# An antibody Fv against a bacterial helix-turn-helix regulator

We began with an antibody Fv whose heavy-chain and light-chain loops sat together on a bacterial helix-turn-helix transcriptional regulator. Every structure and binding outcome here came from computation, not measurement.

Target sequence: MSLSKQQSTQLKTFGAAVRRLRNAQNLTQERLAERVQLNPRTVQKIEAGDVNILLTTVFRIQKALGCRWEDLLG

Starting Fv, numbered sequentially along each chain: VH: QVQLVQSGSELKKPGASVKVSCKASEYTFKTYQVNWVKQAPGQGFEWMGWIITSDGKPTYAQGFTGRFVFSLDTSVSTAYLQISSLKAEDTATYYCANPKDQALKYWGQGTTVTVSS VL: DVVMTQTPPSLPVNPGEPASISCRSSQSLLDSDGDNSLHWYLQKPGQSPQLLIYKASNRLSGVPDRFSGSGSGTDFTLKISWVEAEDVGVYFCSQFLQDPITFGGGTKLEIK

Modelled complex:
Amino acid sequence: MSLSKQQSTQLKTFGAAVRRLRNAQNLTQERLAERVQLNPRTVQKIEAGDVNILLTTVFRIQKALGCRWEDLLG
Amino acid sequence: QVQLVQSGSELKKPGASVKVSCKASEYTFKTYQVNWVKQAPGQGFEWMGWIITSDGKPTYAQGFTGRFVFSLDTSVSTAYLQISSLKAEDTATYYCANPKDQALKYWGQGTTVTVSS
Amino acid sequence: DVVMTQTPPSLPVNPGEPASISCRSSQSLLDSDGDNSLHWYLQKPGQSPQLLIYKASNRLSGVPDRFSGSGSGTDFTLKISWVEAEDVGVYFCSQFLQDPITFGGGTKLEIK
Repeated sequence: MSLSKQQSTQLKTFGAAVRRLRNAQNLTQERLAERVQLNPRTVQKIEAGDVNILLTTVFRIQKALGCRWEDLLG
Repeated sequence: QVQLVQSGSELKKPGASVKVSCKASEYTFKTYQVNWVKQAPGQGFEWMGWIITSDGKPTYAQGFTGRFVFSLDTSVSTAYLQISSLKAEDTATYYCANPKDQALKYWGQGTTVTVSS
Repeated sequence: DVVMTQTPPSLPVNPGEPASISCRSSQSLLDSDGDNSLHWYLQKPGQSPQLLIYKASNRLSGVPDRFSGSGSGTDFTLKISWVEAEDVGVYFCSQFLQDPITFGGGTKLEIK
């Protein structure tokens, strides 16, 4: 299923927030992936806005980053 | 500026336990992971694992999954390393460290644990 | 585990001479942000380690400009343009890319 332009922008915005918050926690993509039980390549795709992920994955990322929901989802 | 102050060095007998503390500034403790590093006498460094302050979840390196426990007391901005059933091979200086810019930048002064019969 | 091989293990140097320390990793340390997750530390006698260079080439504030780091991927070098007495100690490279965090075996810098 192809994504709309709006959905693609939403994923890129989310991915940018993950990258910013991960760097604030001094984590590489590899170390974040280990913490949240993902492949590092999947984390890379998430941060690039290139994949749509499950809500349960979003919860694991938020917990691992220790951030407020508004910092992650805007 | 981050400052990590560790508890004093200890002399222990085999089979005893030790609890090393690492007190950080409150600001740094809220936002950083705490890594534990072992340096045996005359040796290099061996990373023992880390505990992230956001969820209190420890991760242990292989070889440190048994007798070693990381914990936190966020009310006093302090991390702990507990080693039970001490062995002679546990004789080492133990460091806590916090990263910045994806590198371990801030190091405690070290706590030397000596295990002798 | 990422194995860090550091050479030489001992480096006697006359004051004022250059020094060069090599660190090789068993796999690429280039992270997905395009940074090399390779860092250099100095442990002076009786002290805890101090960070000198982070991400292969970034000198920490307060570190003299005679220290420089270079390299990418698996091969990294720390250079001291001229050695001073205060530089004695053991130098370690380290990777922070992935768990377990691993260190090189160290290079003991001594004044001849």

CDR-H3 lay along the target's N26–T28 loop. CDR-H2 gathered around the target's R35, CDR-L3 met E30 and R31, and CDR-L1 reached R19, R22 and Q29. Each candidate was built on the best design so far, the reference, and compared with it.

## The heavy-chain loops and CDR-L1

The first candidate combined heavy-chain I52→R and P99→N with light-chain D33→V, and it was predicted to weaken binding. I52 had rested against the target's R35, P99 against N26, and D33 had formed salt bridges with R19 and R22. The candidate could not be placed reliably. Adding positive charge and removing an acid near arginines may have hurt, but no mutation could be singled out.

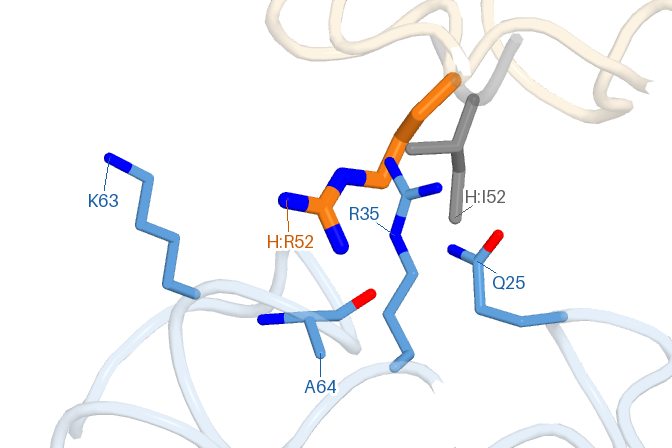
Heavy-chain I52→R laid onto the earlier pose near target Q25, R35, K63 and A64, with the old side chain gray, the new one orange and the target blue. The close-ups each come from a single predicted structure, whose polar contacts are dashed; the description keeps to bonds found in a majority of the models.

Heavy-chain D101→N was predicted to be harmless. Both residues hydrogen-bonded to the target's N26 through their own backbone, which probably made the side-chain charge dispensable. We kept the starting reference.

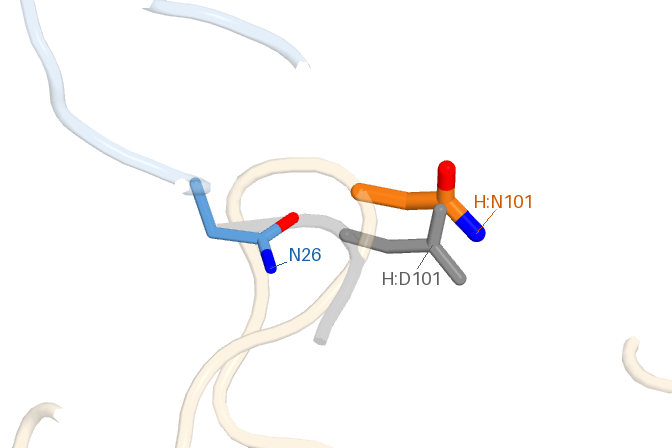
Heavy-chain D101→N beside target N26.

With light-chain D31→N, predicted affinity was essentially unchanged. The aspartate had only grazed the target's T28 and E30, and the asparagine made no lasting contact. Light-chain F96 settled against T28 without evident benefit, and the reference stayed.

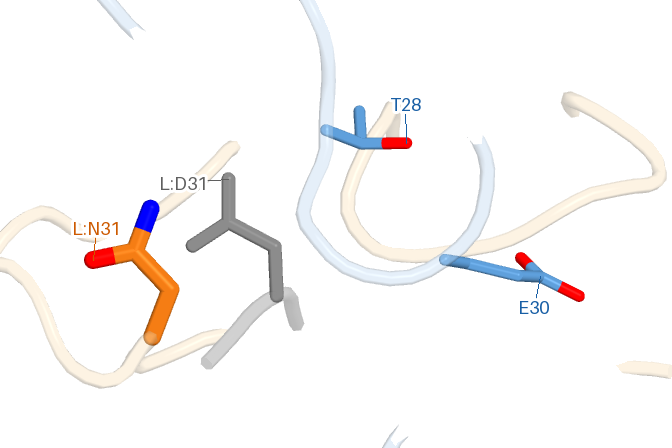
Light-chain D31→N near target T28 and E30.

## Around the target's arginines

Next came heavy-chain Q33→N, W50→D and K57→L, together predicted to improve binding. W50 had lain against the target's L27 and R35, whereas D50 formed salt bridges with R31 and R35. Light-chain D99 also gained a salt bridge to R35. Position 57 left R35 to rest, as leucine, against K63. The shorter N33 gave up glutamine's hydrogen bonds to R31 and the backbone of Q25 and N26.

Pairing the arginines with acids plausibly outweighed those losses, although this candidate could not apportion the credit. All three mutations entered the reference.

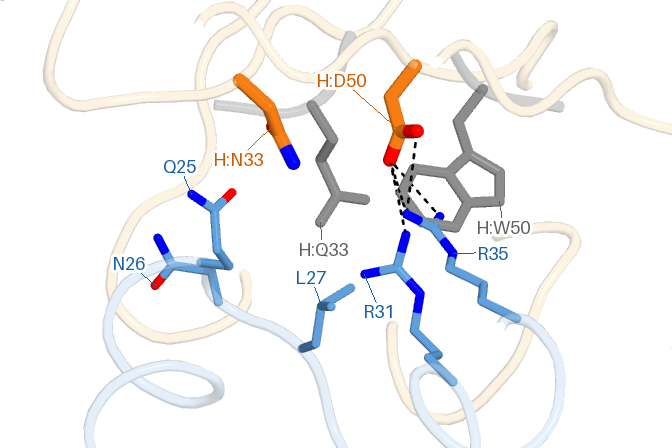
Heavy-chain W50→D and Q33→N with target Q25, N26, L27, R31 and R35.

Heavy-chain N33→D with Q102→T was predicted to impair binding severely. N33 had merely brushed the target's Q25, while Q102 had made a backbone hydrogen bond to N26. No dependable pose emerged. A short, branched threonine might have fitted that loop poorly, but the new charge at 33 could equally have been responsible.

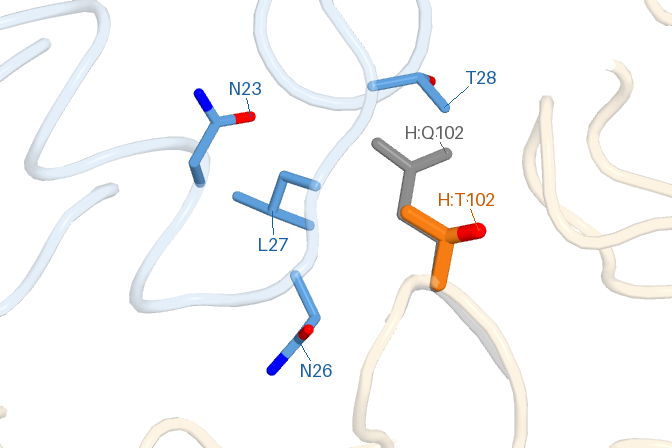
Heavy-chain Q102→T laid onto the earlier pose beside target N23, N26, L27 and T28.

For light-chain D33→E and Q98→N, the predicted effect was neutral. The longer E33 kept the salt bridge to the target's R19 and reached R22 and Q29, but also approached the negatively charged E47. Attraction and repulsion may have cancelled. Position 98 remained marginal, and neither mutation was retained.

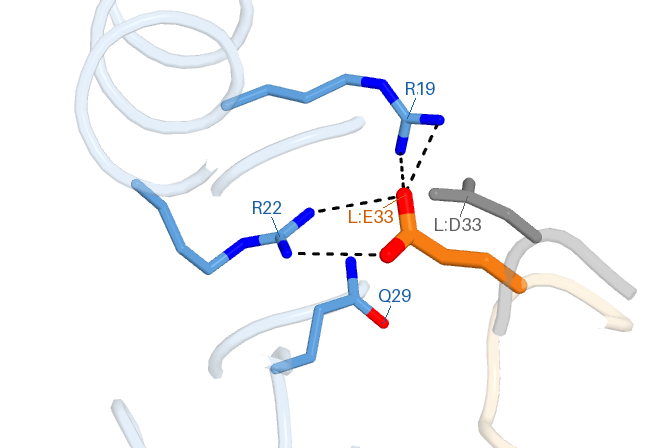
Light-chain D33→E with target R19, R22 and Q29.

Predicted affinity was much lower with heavy-chain S54→R and L57→F plus light-chain D99→V. S54 had hydrogen-bonded to the backbone of the target's G66, L57 had leaned on K63, and D99 had paired with R31 and R35. With no trustworthy pose, we could only suspect the lost acid or the added bulk in CDR-H2.

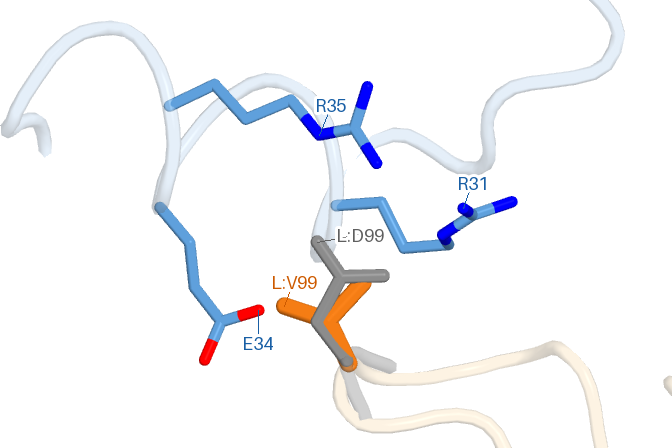
Light-chain D99→V laid onto the earlier pose near target R31, E34 and R35.

Heavy-chain D50→N, on its own, was predicted to be very harmful. Aspartate had bridged the target's R31 and R35, and with asparagine the complex could no longer be modelled with confidence. These side chains are nearly the same size and shape, so the negative charge was probably what mattered.

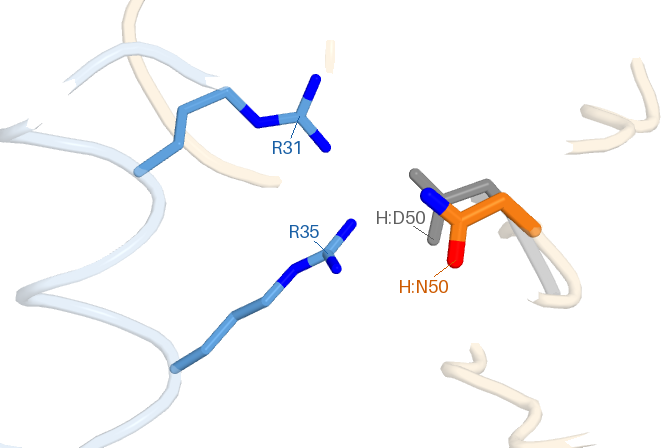
Heavy-chain D50→N with target R31 and R35.

## CDR-L3 and the heavy-chain loops

Light-chain D31→A and Q98→R were predicted to strengthen binding. The contacts did not really explain why. A31 just skimmed the target's E30, and R98, like the glutamine, only brushed E30 and R31. Elsewhere, heavy-chain Q102 came to rest on N26, while light-chain D33 lost its salt bridge to R19. Less negative charge near E30 may have helped, though removing the charge at 31 alone had done nothing earlier. Both mutations joined the reference.

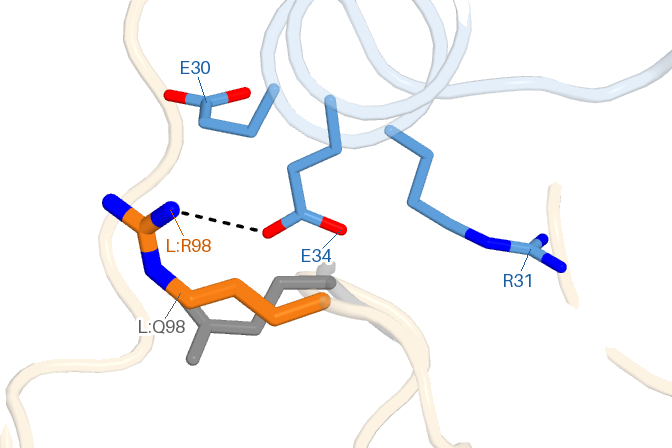
Light-chain Q98→R near target E30, R31 and E34.

The reversal heavy-chain D50→W had a strongly negative predicted effect. Tryptophan again lay against the target's L27 and R35, and heavy-chain T59 regained a hydrogen bond to R35, but position 50 lost its salt bridges. Apparently neither an aromatic surface nor a neutral amide could replace the acid.

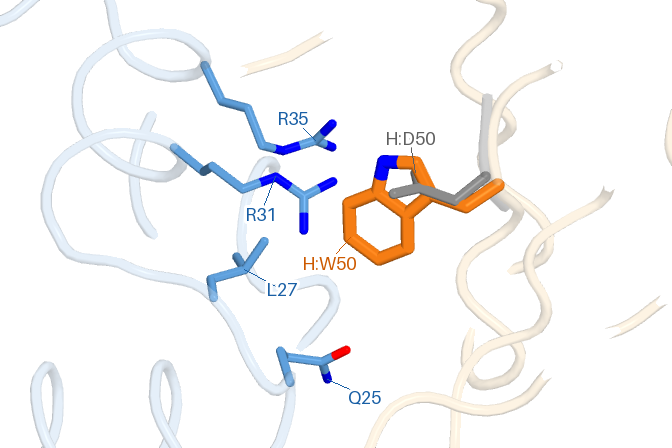
Heavy-chain D50→W with target Q25, L27, R31 and R35.

Heavy-chain P99→A, combined with light-chain F96→W and R98→Q, was predicted to weaken binding greatly. P99 had nestled against the target's N26 and made a backbone hydrogen bond to it, while F96 and R98 had touched the target only lightly. No reliable pose remained. A more flexible CDR-H3, crowding from tryptophan and loss of the arginine were all possible causes.

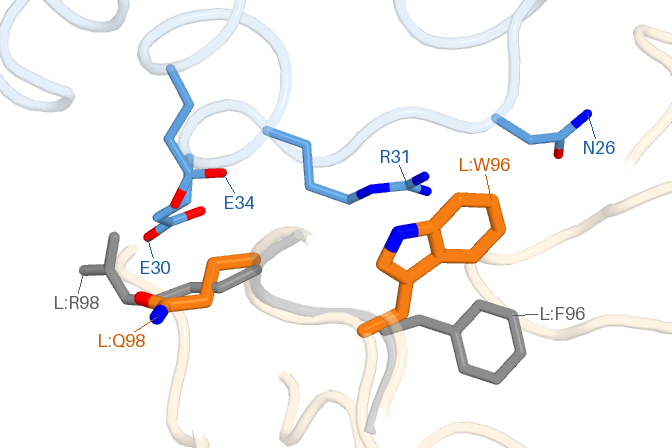
Light-chain F96→W and R98→Q laid onto the earlier pose near target N26, E30, R31 and E34.

Heavy-chain T59→I and D101→K left predicted affinity about where it was. Isoleucine lay against the target's R35 as threonine had, and lysine preserved the backbone hydrogen bond to N26. Even charge reversal was tolerated at 101, consistent with a contact made by the main chain. The reference did not change.

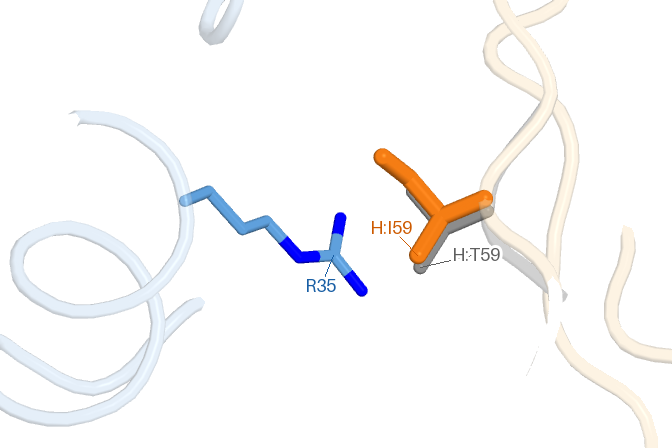
Heavy-chain T59→I beside target R35.

## CDR-H2 and the light-chain contacts

The single mutation heavy-chain D55→N was predicted to be helpful. D55 had paired with the target's R35 in the starting design, but by now it only grazed K63 and G66. N55 hydrogen-bonded to the backbone of K63. An amide can donate a hydrogen bond to a backbone carbonyl, which a carboxylate cannot, and that probably explained the gain. This candidate became the reference.

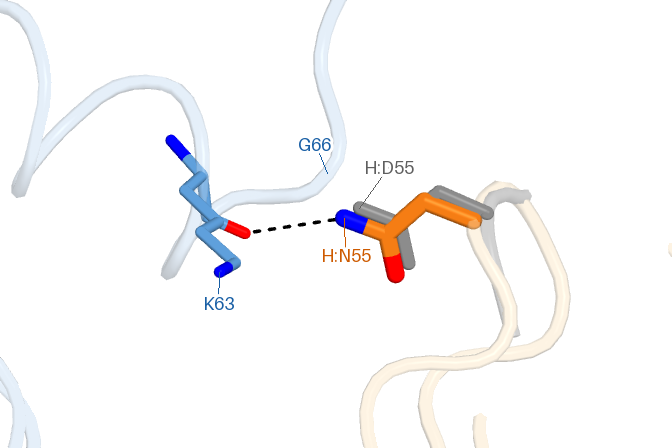
Heavy-chain D55→N with target K63 and G66.

Heavy-chain D50→W and L57→E with light-chain F96→Q were predicted to impair binding markedly. E57 added a salt bridge to the target's K63, but W50 surrendered those to R31 and R35, and light-chain D99 lost its own to R35. Q96 largely let go of R31, where phenylalanine had rested. Since D50→W had been so costly alone, it was the likeliest cause.

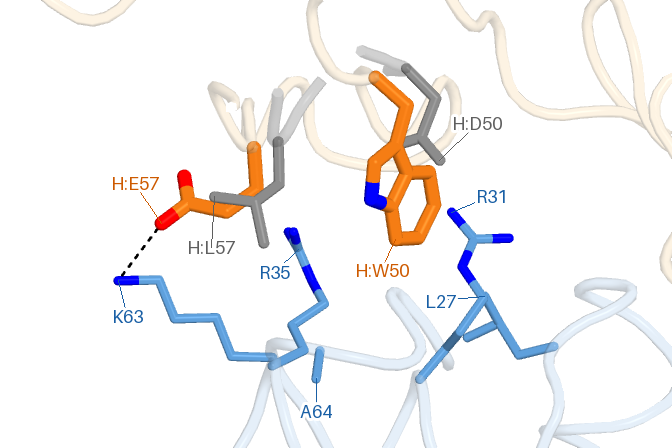
Heavy-chain D50→W and L57→E with target L27, R31, R35, K63 and A64.

For heavy-chain N55→E with light-chain L97→Y and D99→E, predicted affinity was far lower. E55 lay against the target's G66 and lost the hydrogen bond to K63. Y97 kept the backbone bond to T28 and added a hydrogen bond to E30. E99 still paired with R31 and R35 and stayed close to the like-charged E34. Meanwhile, heavy-chain Q102 lost contacts with N26 and L27. The larger side chains may have disturbed the fit, but their effects could not be separated.

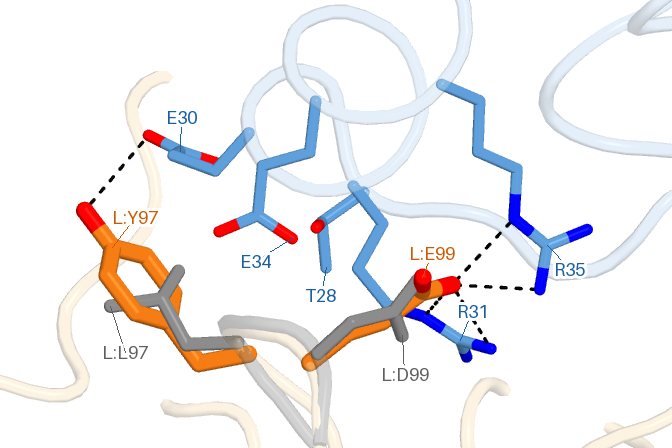
Light-chain D99→E and L97→Y with target T28, E30, R31, E34 and R35.

## The whole interface

The best design carried heavy-chain Q33→N, W50→D, D55→N and K57→L, with light-chain D31→A and Q98→R. Its predicted affinity was far higher than the starting design's, and its interface was modelled with confidence.

Final Fv: VH: QVQLVQSGSELKKPGASVKVSCKASEYTFKTYNVNWVKQAPGQGFEWMGDIITSNGLPTYAQGFTGRFVFSLDTSVSTAYLQISSLKAEDTATYYCANPKDQALKYWGQGTTVTVSS VL: DVVMTQTPPSLPVNPGEPASISCRSSQSLLASDGDNSLHWYLQKPGQSPQLLIYKASNRLSGVPDRFSGSGSGTDFTLKISWVEAEDVGVYFCSQFLRDPITFGGGTKLEIK

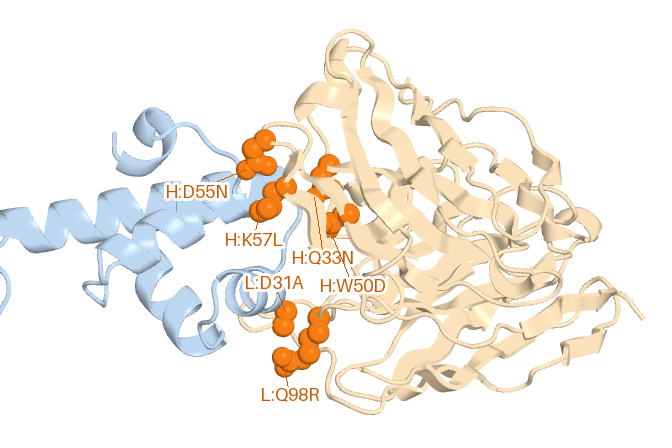
The whole final complex, with the target pale blue, the binder pale orange and side chains that differ from the start as orange spheres.

So what did this target want? Above all, the predictions favored acids facing its R31 and R35: aspartate at heavy-chain 50, accompanied by light-chain D99, with light-chain F96 and I101 resting on R31. Near the target's K63 and G66, they favored neutral hydrogen-bonding side chains, heavy-chain N55 and S54, beside the nonpolar L57.

The target's N26–T28 loop was held by heavy-chain P99, D101 and Q102 and light-chain L97, largely through backbone hydrogen bonds and close fit. Heavy-chain 101 accepted any charge tested, and 59 accepted isoleucine. Near the target's E30, light-chain A31 and R98 were favored as a pair.

The predictions argued against a neutral or aromatic residue at heavy-chain 50 and an acid at heavy-chain 55. More tentatively, because those mutations came in groups, they discouraged replacing heavy-chain P99 or Q102, or light-chain D99.